Substitutions in a minibinder against a lipoyl-binding domain-containing protein

The target is a lipoyl-binding domain-containing protein from Actinomycetota.

Target sequence: MAEITFALPDLGEGLQEATVLEWLVAEGDFVERNAPLVEVETTKSAVELPSPQSGTISRFHADEGATLEVGAPLITFTVSDDQAGIVGTVPVEEAPARRVRLRLPED

Starting binder sequence: SITMRALIRAYIRLRDERPYDEAAQRRLLETFEILVREAIRRRDRYNIERLLRMARNIYEFFAGVNPARREEVRRLIRMLEAAQ

Predicted starting complex, target first:
Amino acid sequence: MAEITFALPDLGEGLQEATVLEWLVAEGDFVERNAPLVEVETTKSAVELPSPQSGTISRFHADEGATLEVGAPLITFTVSDDQAGIVGTVPVEEAPARRVRLRLPED
Amino acid sequence: SITMRALIRAYIRLRDERPYDEAAQRRLLETFEILVREAIRRRDRYNIERLLRMARNIYEFFAGVNPARREEVRRLIRMLEAAQ
């Protein structure tokens, strides 16, 4: 079992941040790769983000209403050895090498 | 129906577009209170905790733009905490 942390991905169009509108899954759920994970609001539109990995959700790093920058931690999964060994799947064994910087633009 | 998603979108638009619009501020707080009372009535622990986390964002927003409204948010926070 490995924990894998994924960041808010590049949203395109020069977008550098988004606000979490709604988690579409719960901590503890098993989700398949590409299942809907979360809806985020950008300056241009709401965007539904798919799961980058099959696995069990360990924790969310941002609550609904929180604003994240691209590259900030978003979600941590627990991935079984079974999923880590599948051909075409890239196991992500990382201690997140991240600086935890929460920006609260609402002030 | 009123949803958490709708609350958050209203908050984002108020914060980003018209932070000092008092009618929009009032509508946001009315929406928030409806969700708070519904979650408490249903003993919906999941949504009580979601609303508490959202309440921190709303509290900090009003601290900056309308301190009188901040106290209304504080009252709703106390209701949520009592129901945890």
């Amino acid at each position: 079992m490995a924990e894998i942390t994924f960041a808010l991905p590049d949203l395109g169009e020069g977008l550098q941040e988004a606000t979490v509108l709604e988690w579409l899954v719960a901590e503890g759920d098993f989700v398949e790769r590409n299942a809907p994970l979360v809806e985020v609001e950008t300056t241009k539109s709401a965007v539904e983000l798919p799961s980058p990995q099959s696995g069990t959700i360990s924790r969310f790093h941002a609550d609904e209403g929180a604003t994240l920058e691209v590259g900030a931690p978003l979600i941590t999964f627990t991935v079984s050895d079974d999923q880590a060994g599948i051909v075409g799947t890239v196991p992500v064994e990382e201690a997140p090498a991240r600086r935890v910087r929460l920006r609260l633009p609402e002030d | 129906s009123i949803t958490m998603r709708a609350l958050i979108r209203a908050y984002i638009r108020l914060r980003d577009e018209r932070p000092y619009d008092e009618a929009a501020q009032r509508r946001l707080l009315e929406t928030f209170e409806i969700l708070v009372r519904e979650a408490i009535r249903r003993r919906d622990r999941y949504n009580i905790e979601r609303l508490l986390r959202m309440a921190r964002n709303i509290y900090e927003f009003f601290a900056g733009v309308n301190p009188a409204r901040r106290e209304e948010v504080r009252r709703l926070i106390r209701m949520l905490e009592a129901a945890q």

All structures and changes in binding described here come from prediction, not measurement.

The first candidate carries I8M, in binder helix 1, where the isoleucine rests against target L21, E64 and G65. This variant's engagement with the target likely fades, and the starting design remains the incumbent, the best design so far. The methionine variant cannot be placed reliably on the target. One possibility is that a longer, more flexible side chain fits this spot less well than a compact, branched one.

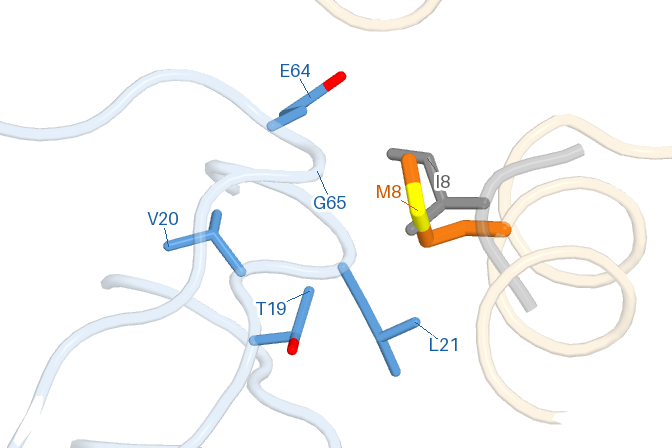
Binder I8M, with the old side chain in gray, the new one in orange, and target T19, V20, L21, E64 and G65 in blue. The close-ups each come from a single predicted structure, whose polar contacts are dashed; the text counts only contacts that most of the models share.

I8Y replaces the same isoleucine, beside target L21, E64 and G65, with an aromatic residue. Predicted affinity declines, so the incumbent stays. Again no dependable bound structure emerges, but the two results together suggest that there is little spare room at binder position 8.

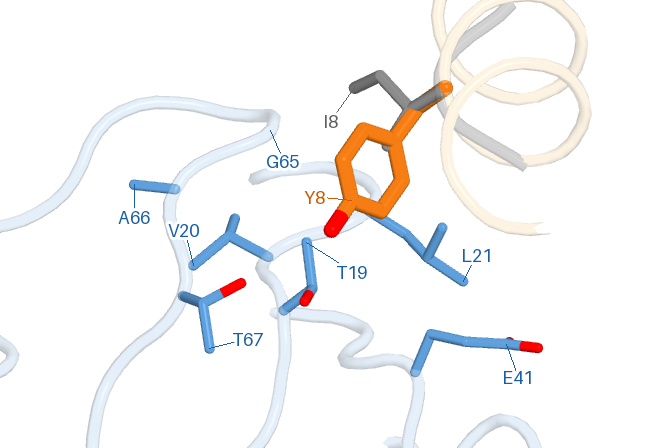
Binder I8Y, overlaid on the earlier design's pose, with nearby target residues including T19, L21, E41 and G65.

G64K changes a glycine in binder helix 3 that has no lasting contact with the target. The candidate is predicted to be a stronger hit and becomes the incumbent. The lysine finds no steady partner either, although the binder shifts and its R5 loses contact with target L21. The contacts do not explain the gain. Lysine favors a helix more than glycine does, so it may steady the binder's own fold.

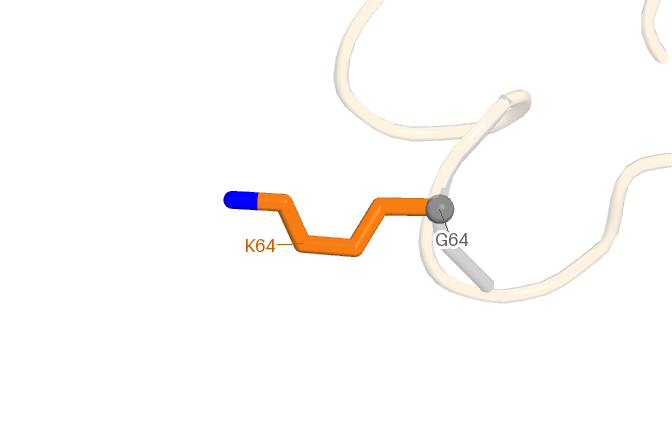
Binder G64K, with the old binder overlaid on the new pose and no target residue close enough to draw.

R15K+E49R alters two binder helices. R15, in helix 1, hydrogen-bonds to target T19 and T67, while E49, in helix 3, lies against target V100. Engagement likely fades sharply, and the pair is dropped. The variant has no trustworthy placement from which to read new contacts, and this candidate cannot show whether one substitution or the combination is responsible.

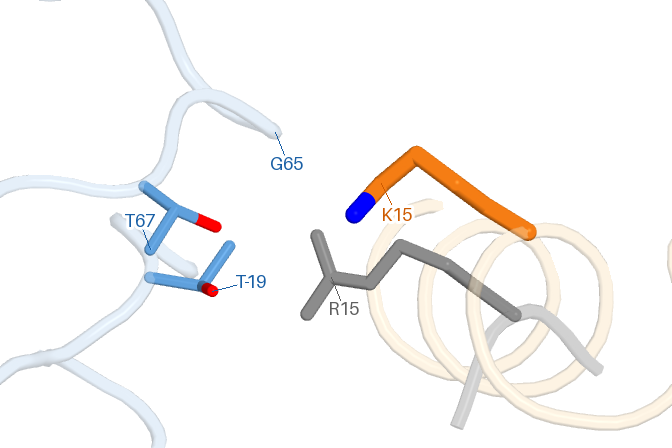
Binder R15K, shown with target T19, G65 and T67.

R50S replaces a helix 3 arginine that forms a salt bridge with target E64. Computed affinity declines, and the incumbent is unchanged. The serine only grazes E64, and binder I12 loses its contact with target E41. Elsewhere, binder Y11 meets target G65, binder R15 hydrogen-bonds to that glycine's backbone, and binder R53 touches target F60. These additions apparently do not make up for the losses, notably a charge pair that a short, neutral serine cannot form.

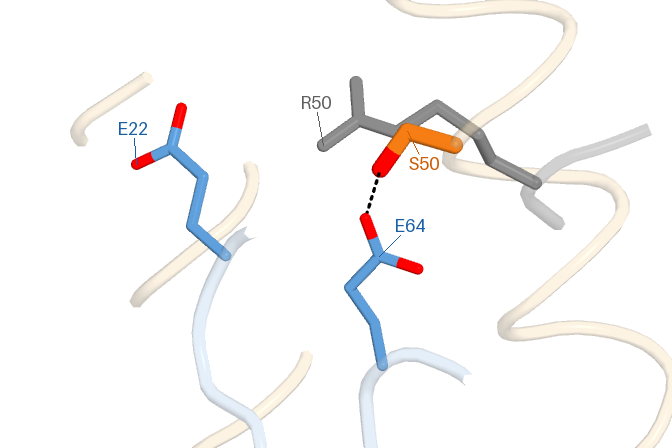
Binder R50S, shown with target E22 and E64.

In R53K+E81Y, the helix 3 arginine being replaced lies against target D63 and forms a salt bridge with it, while the helix 4 glutamate only brushes target V100, R101 and L102. The candidate is predicted to be a comparable hit to the incumbent and is not carried forward. K53 preserves both interactions with D63, and Y81 has no steady target contact. Either positively charged residue seems able to serve at binder position 53.

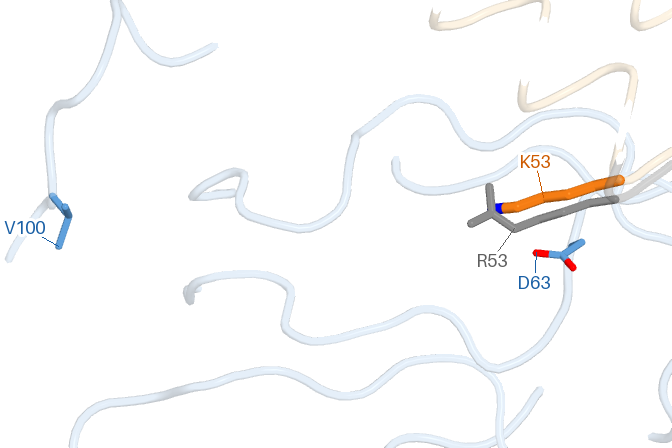
Binder R53K, shown with target D63 and V100.

R5E reverses the charge of a helix 1 residue that forms a salt bridge with target E39. Engagement likely drops steeply, so R5 stays. The variant's position on the target is uncertain, but putting one carboxylate opposite another would plausibly turn attraction into repulsion.

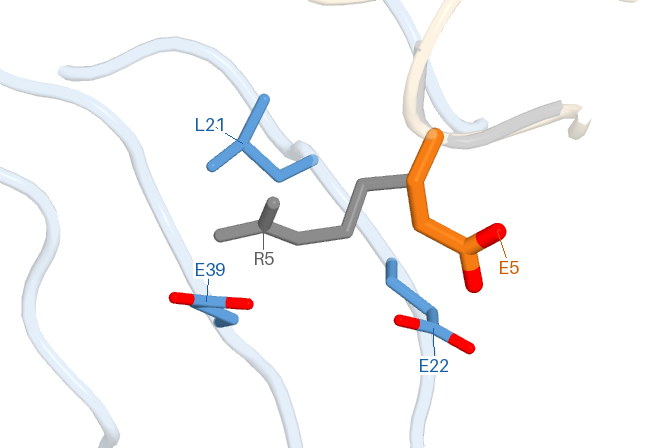
Binder R5E, overlaid on the earlier design's pose, with target L21, E22 and E39.

M54F changes a helix 3 methionine that only just reaches target E64 and G65. Modelled affinity improves, and M54F joins G64K in the incumbent. The phenylalanine settles against target G65. Because glycine has no side chain, its backbone is open to close approach, and a broad, rigid ring may cover it better than methionine does.

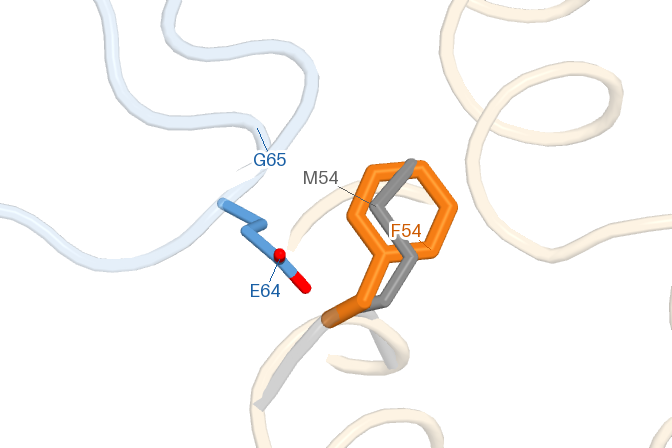
Binder M54F, shown with target E64 and G65.

R74K sits in binder helix 4, where the arginine has glancing contact with target L104 and D107. The prediction is a comparable hit, and the incumbent keeps R74. The lysine just brushes L104. Keeping the charge at such a lightly engaged position probably changes little that matters.

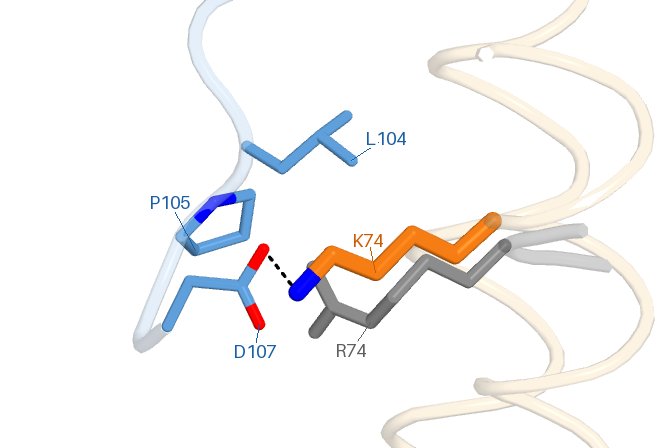
Binder R74K, shown with target L104, P105 and D107.

I8V+E49R returns to two binder positions. In the incumbent, I8 rests on target L21 and E64, and E49 skims target V100. Engagement likely intensifies, and both substitutions are carried forward. V8 keeps the isoleucine's partners, while R49 has no steady one. The binder shifts, bringing its M4 against target E64, its R5 against target E22 and its Y46 against target A26. The smaller valine may allow closer seating, which would agree with the methionine and tyrosine results, but its effect cannot be separated from that of E49R.

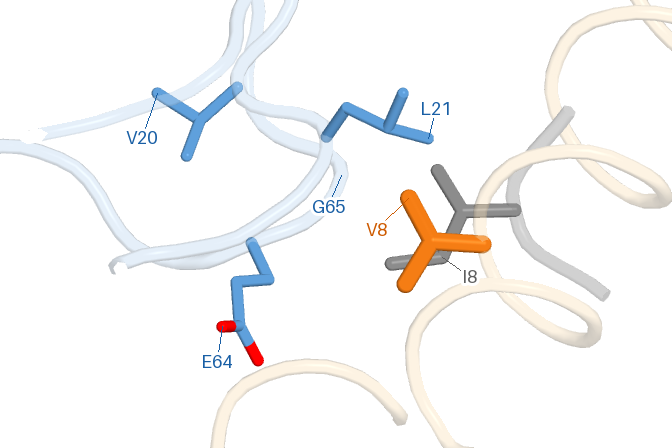
Binder I8V, shown with target V20, L21, E64 and G65.

R15M replaces the helix 1 arginine that hydrogen-bonds to target T19 and T67. Predicted affinity declines greatly, and the incumbent stands. The methionine makes only faint contact with the two threonines, the binder moves, and its N57 comes away from target G65. Methionine is long, but its side chain cannot donate a hydrogen bond, which is probably what these hydroxyl groups require.

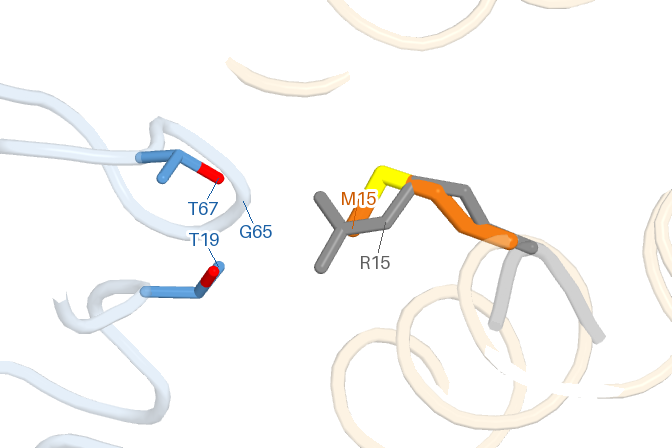
Binder R15M, shown with target T19, G65 and T67.

E17G+N57V changes a helix 1 glutamate with no steady target contact, and a helix 3 asparagine that touches target G65 and hydrogen-bonds to the backbone of target E64. This candidate is expected to be a stronger hit and takes over as the incumbent. G17 has no steady contact, V57 stays against G65 without the hydrogen bond, and binder R9 loses contact with target L21. The contacts give no clear reason for the gain. A nonpolar residue may suit the surface around G65, though neither substitution is tested alone.

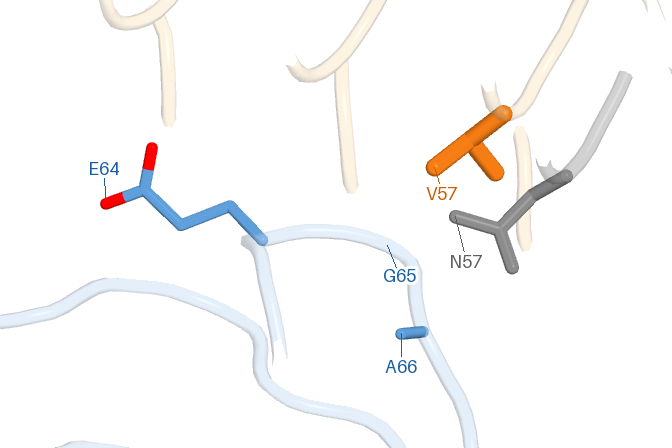
Binder N57V, shown with target E64, G65 and A66.

R5E comes up again, now with the arginine lying against target L21 and E22 as well as pairing with target E39. Engagement likely fades severely, and the substitution is discarded. As before, no reliable complex is predicted. With two target glutamates nearby, charge repulsion is a reasonable reading of both R5E results.

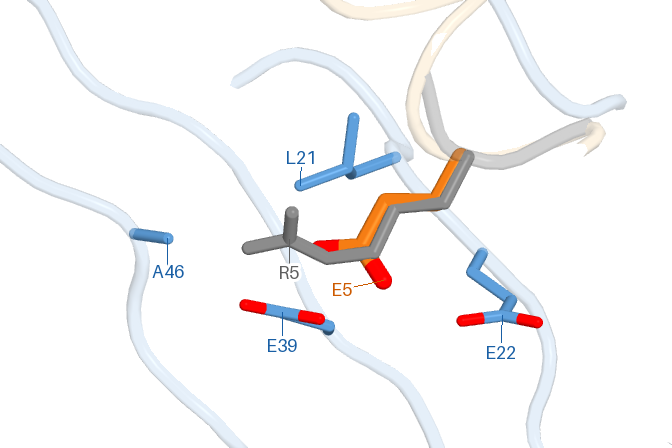
Binder R5E, overlaid on the earlier design's pose, with target L21, E22, E39 and A46.

R9N replaces the helix 1 arginine that forms a salt bridge with target E41. Computed affinity falls by a large margin, so R9 is retained. The asparagine touches target L21, but the salt bridge is gone. This position appears to depend on arginine's charge and reach.

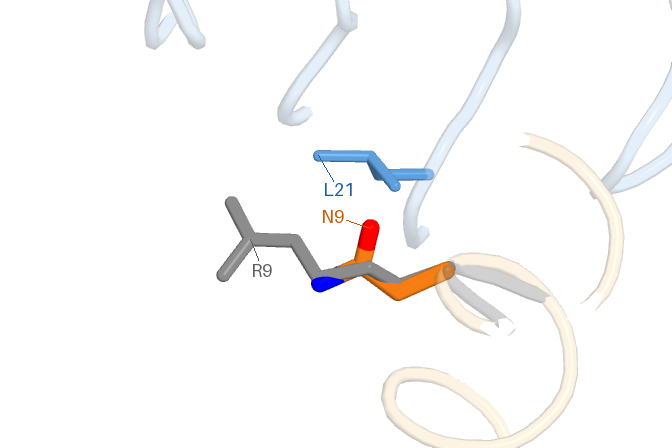
Binder R9N, with the old binder overlaid on the new pose, beside target L21.

M4I changes a helix 1 methionine that by now only grazes target E64. The candidate is predicted to be a stronger hit and becomes the incumbent. The isoleucine touches E64 just as lightly, while binder R9 regains its contact with target L21. The benefit may be indirect, with the less flexible side chain adjusting how helix 1 sits.

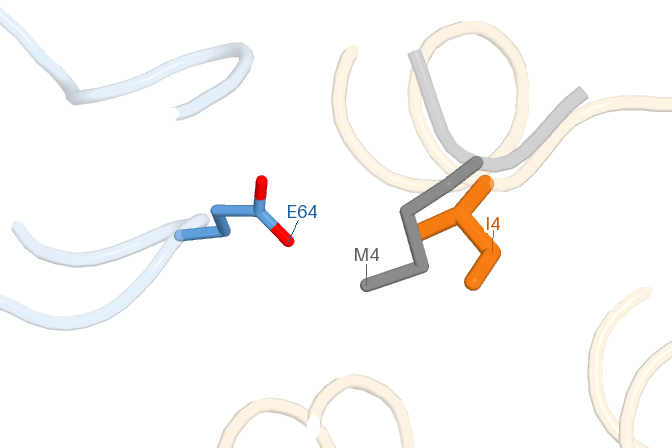
Binder M4I, shown with target E64.

R15K, this time alone, replaces the arginine bonded to target T19 and T67. Engagement likely remains steady, and the incumbent keeps R15. The lysine still hydrogen-bonds to T67, though not to T19. Set beside R15M, this suggests that a long, positively charged hydrogen-bond donor is enough. It also shows that K15 and R49 can coexist, so their earlier poor result as a pair probably depends on the rest of the sequence.

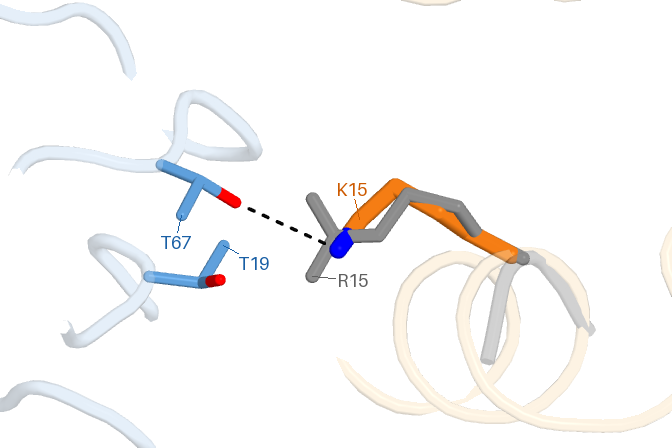
Binder R15K, with the old binder overlaid on the new pose, beside target T19 and T67.

The best design overall carries M4I+I8V+E17G+E49R+M54F+N57V+G64K. It is predicted to bind far better than the starting design, and its interface is modelled with confidence.

Final binder sequence: SITIRALVRAYIRLRDGRPYDEAAQRRLLETFEILVREAIRRRDRYNIRRLLRFARVIYEFFAKVNPARREEVRRLIRMLEAAQ

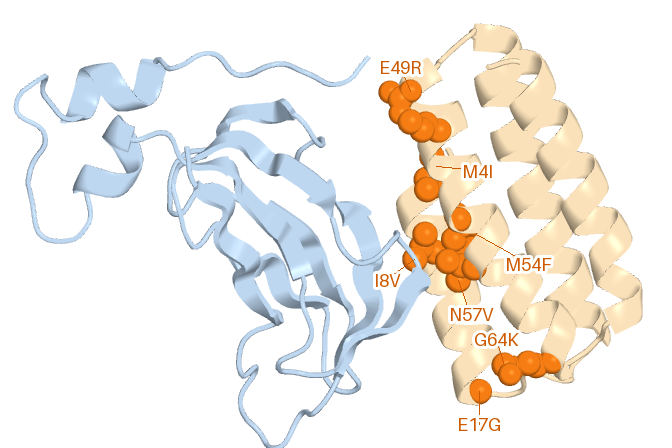
The final complex, with the target in pale blue, the binder in pale orange and the side chains that differ from the start as orange spheres.

Against this target, the predictions favor a binder whose helices 1 and 3 bring positive side chains to an acidic surface. Binder R5 pairs with target E39, R9 with target E41, and R50 with target E22 and E64. Binder R53 pairs with target E27 and rests on target D63, while binder R15 hydrogen-bonds to target T19 and T67. Lysine appears tolerable at position 53 and, in some sequence contexts, at position 15.

Among these polar contacts, the predictions favor close nonpolar packing. That means a compact, branched residue at binder position 8 against target L21 and E64, and phenylalanine at position 54 over target G65, alongside binder Y11 and V57. Binder I12, on target T19 and E41, and binder Y46, on target A26, complete the interface, though neither is varied here. Positions with little or no contact, such as binder 4 and 64, can also improve predicted binding. The changes the predictions disfavor are a negative charge at binder position 5, short neutral residues at 9 or 50, a side chain unable to donate hydrogen bonds at 15, and longer or bulkier residues at 8.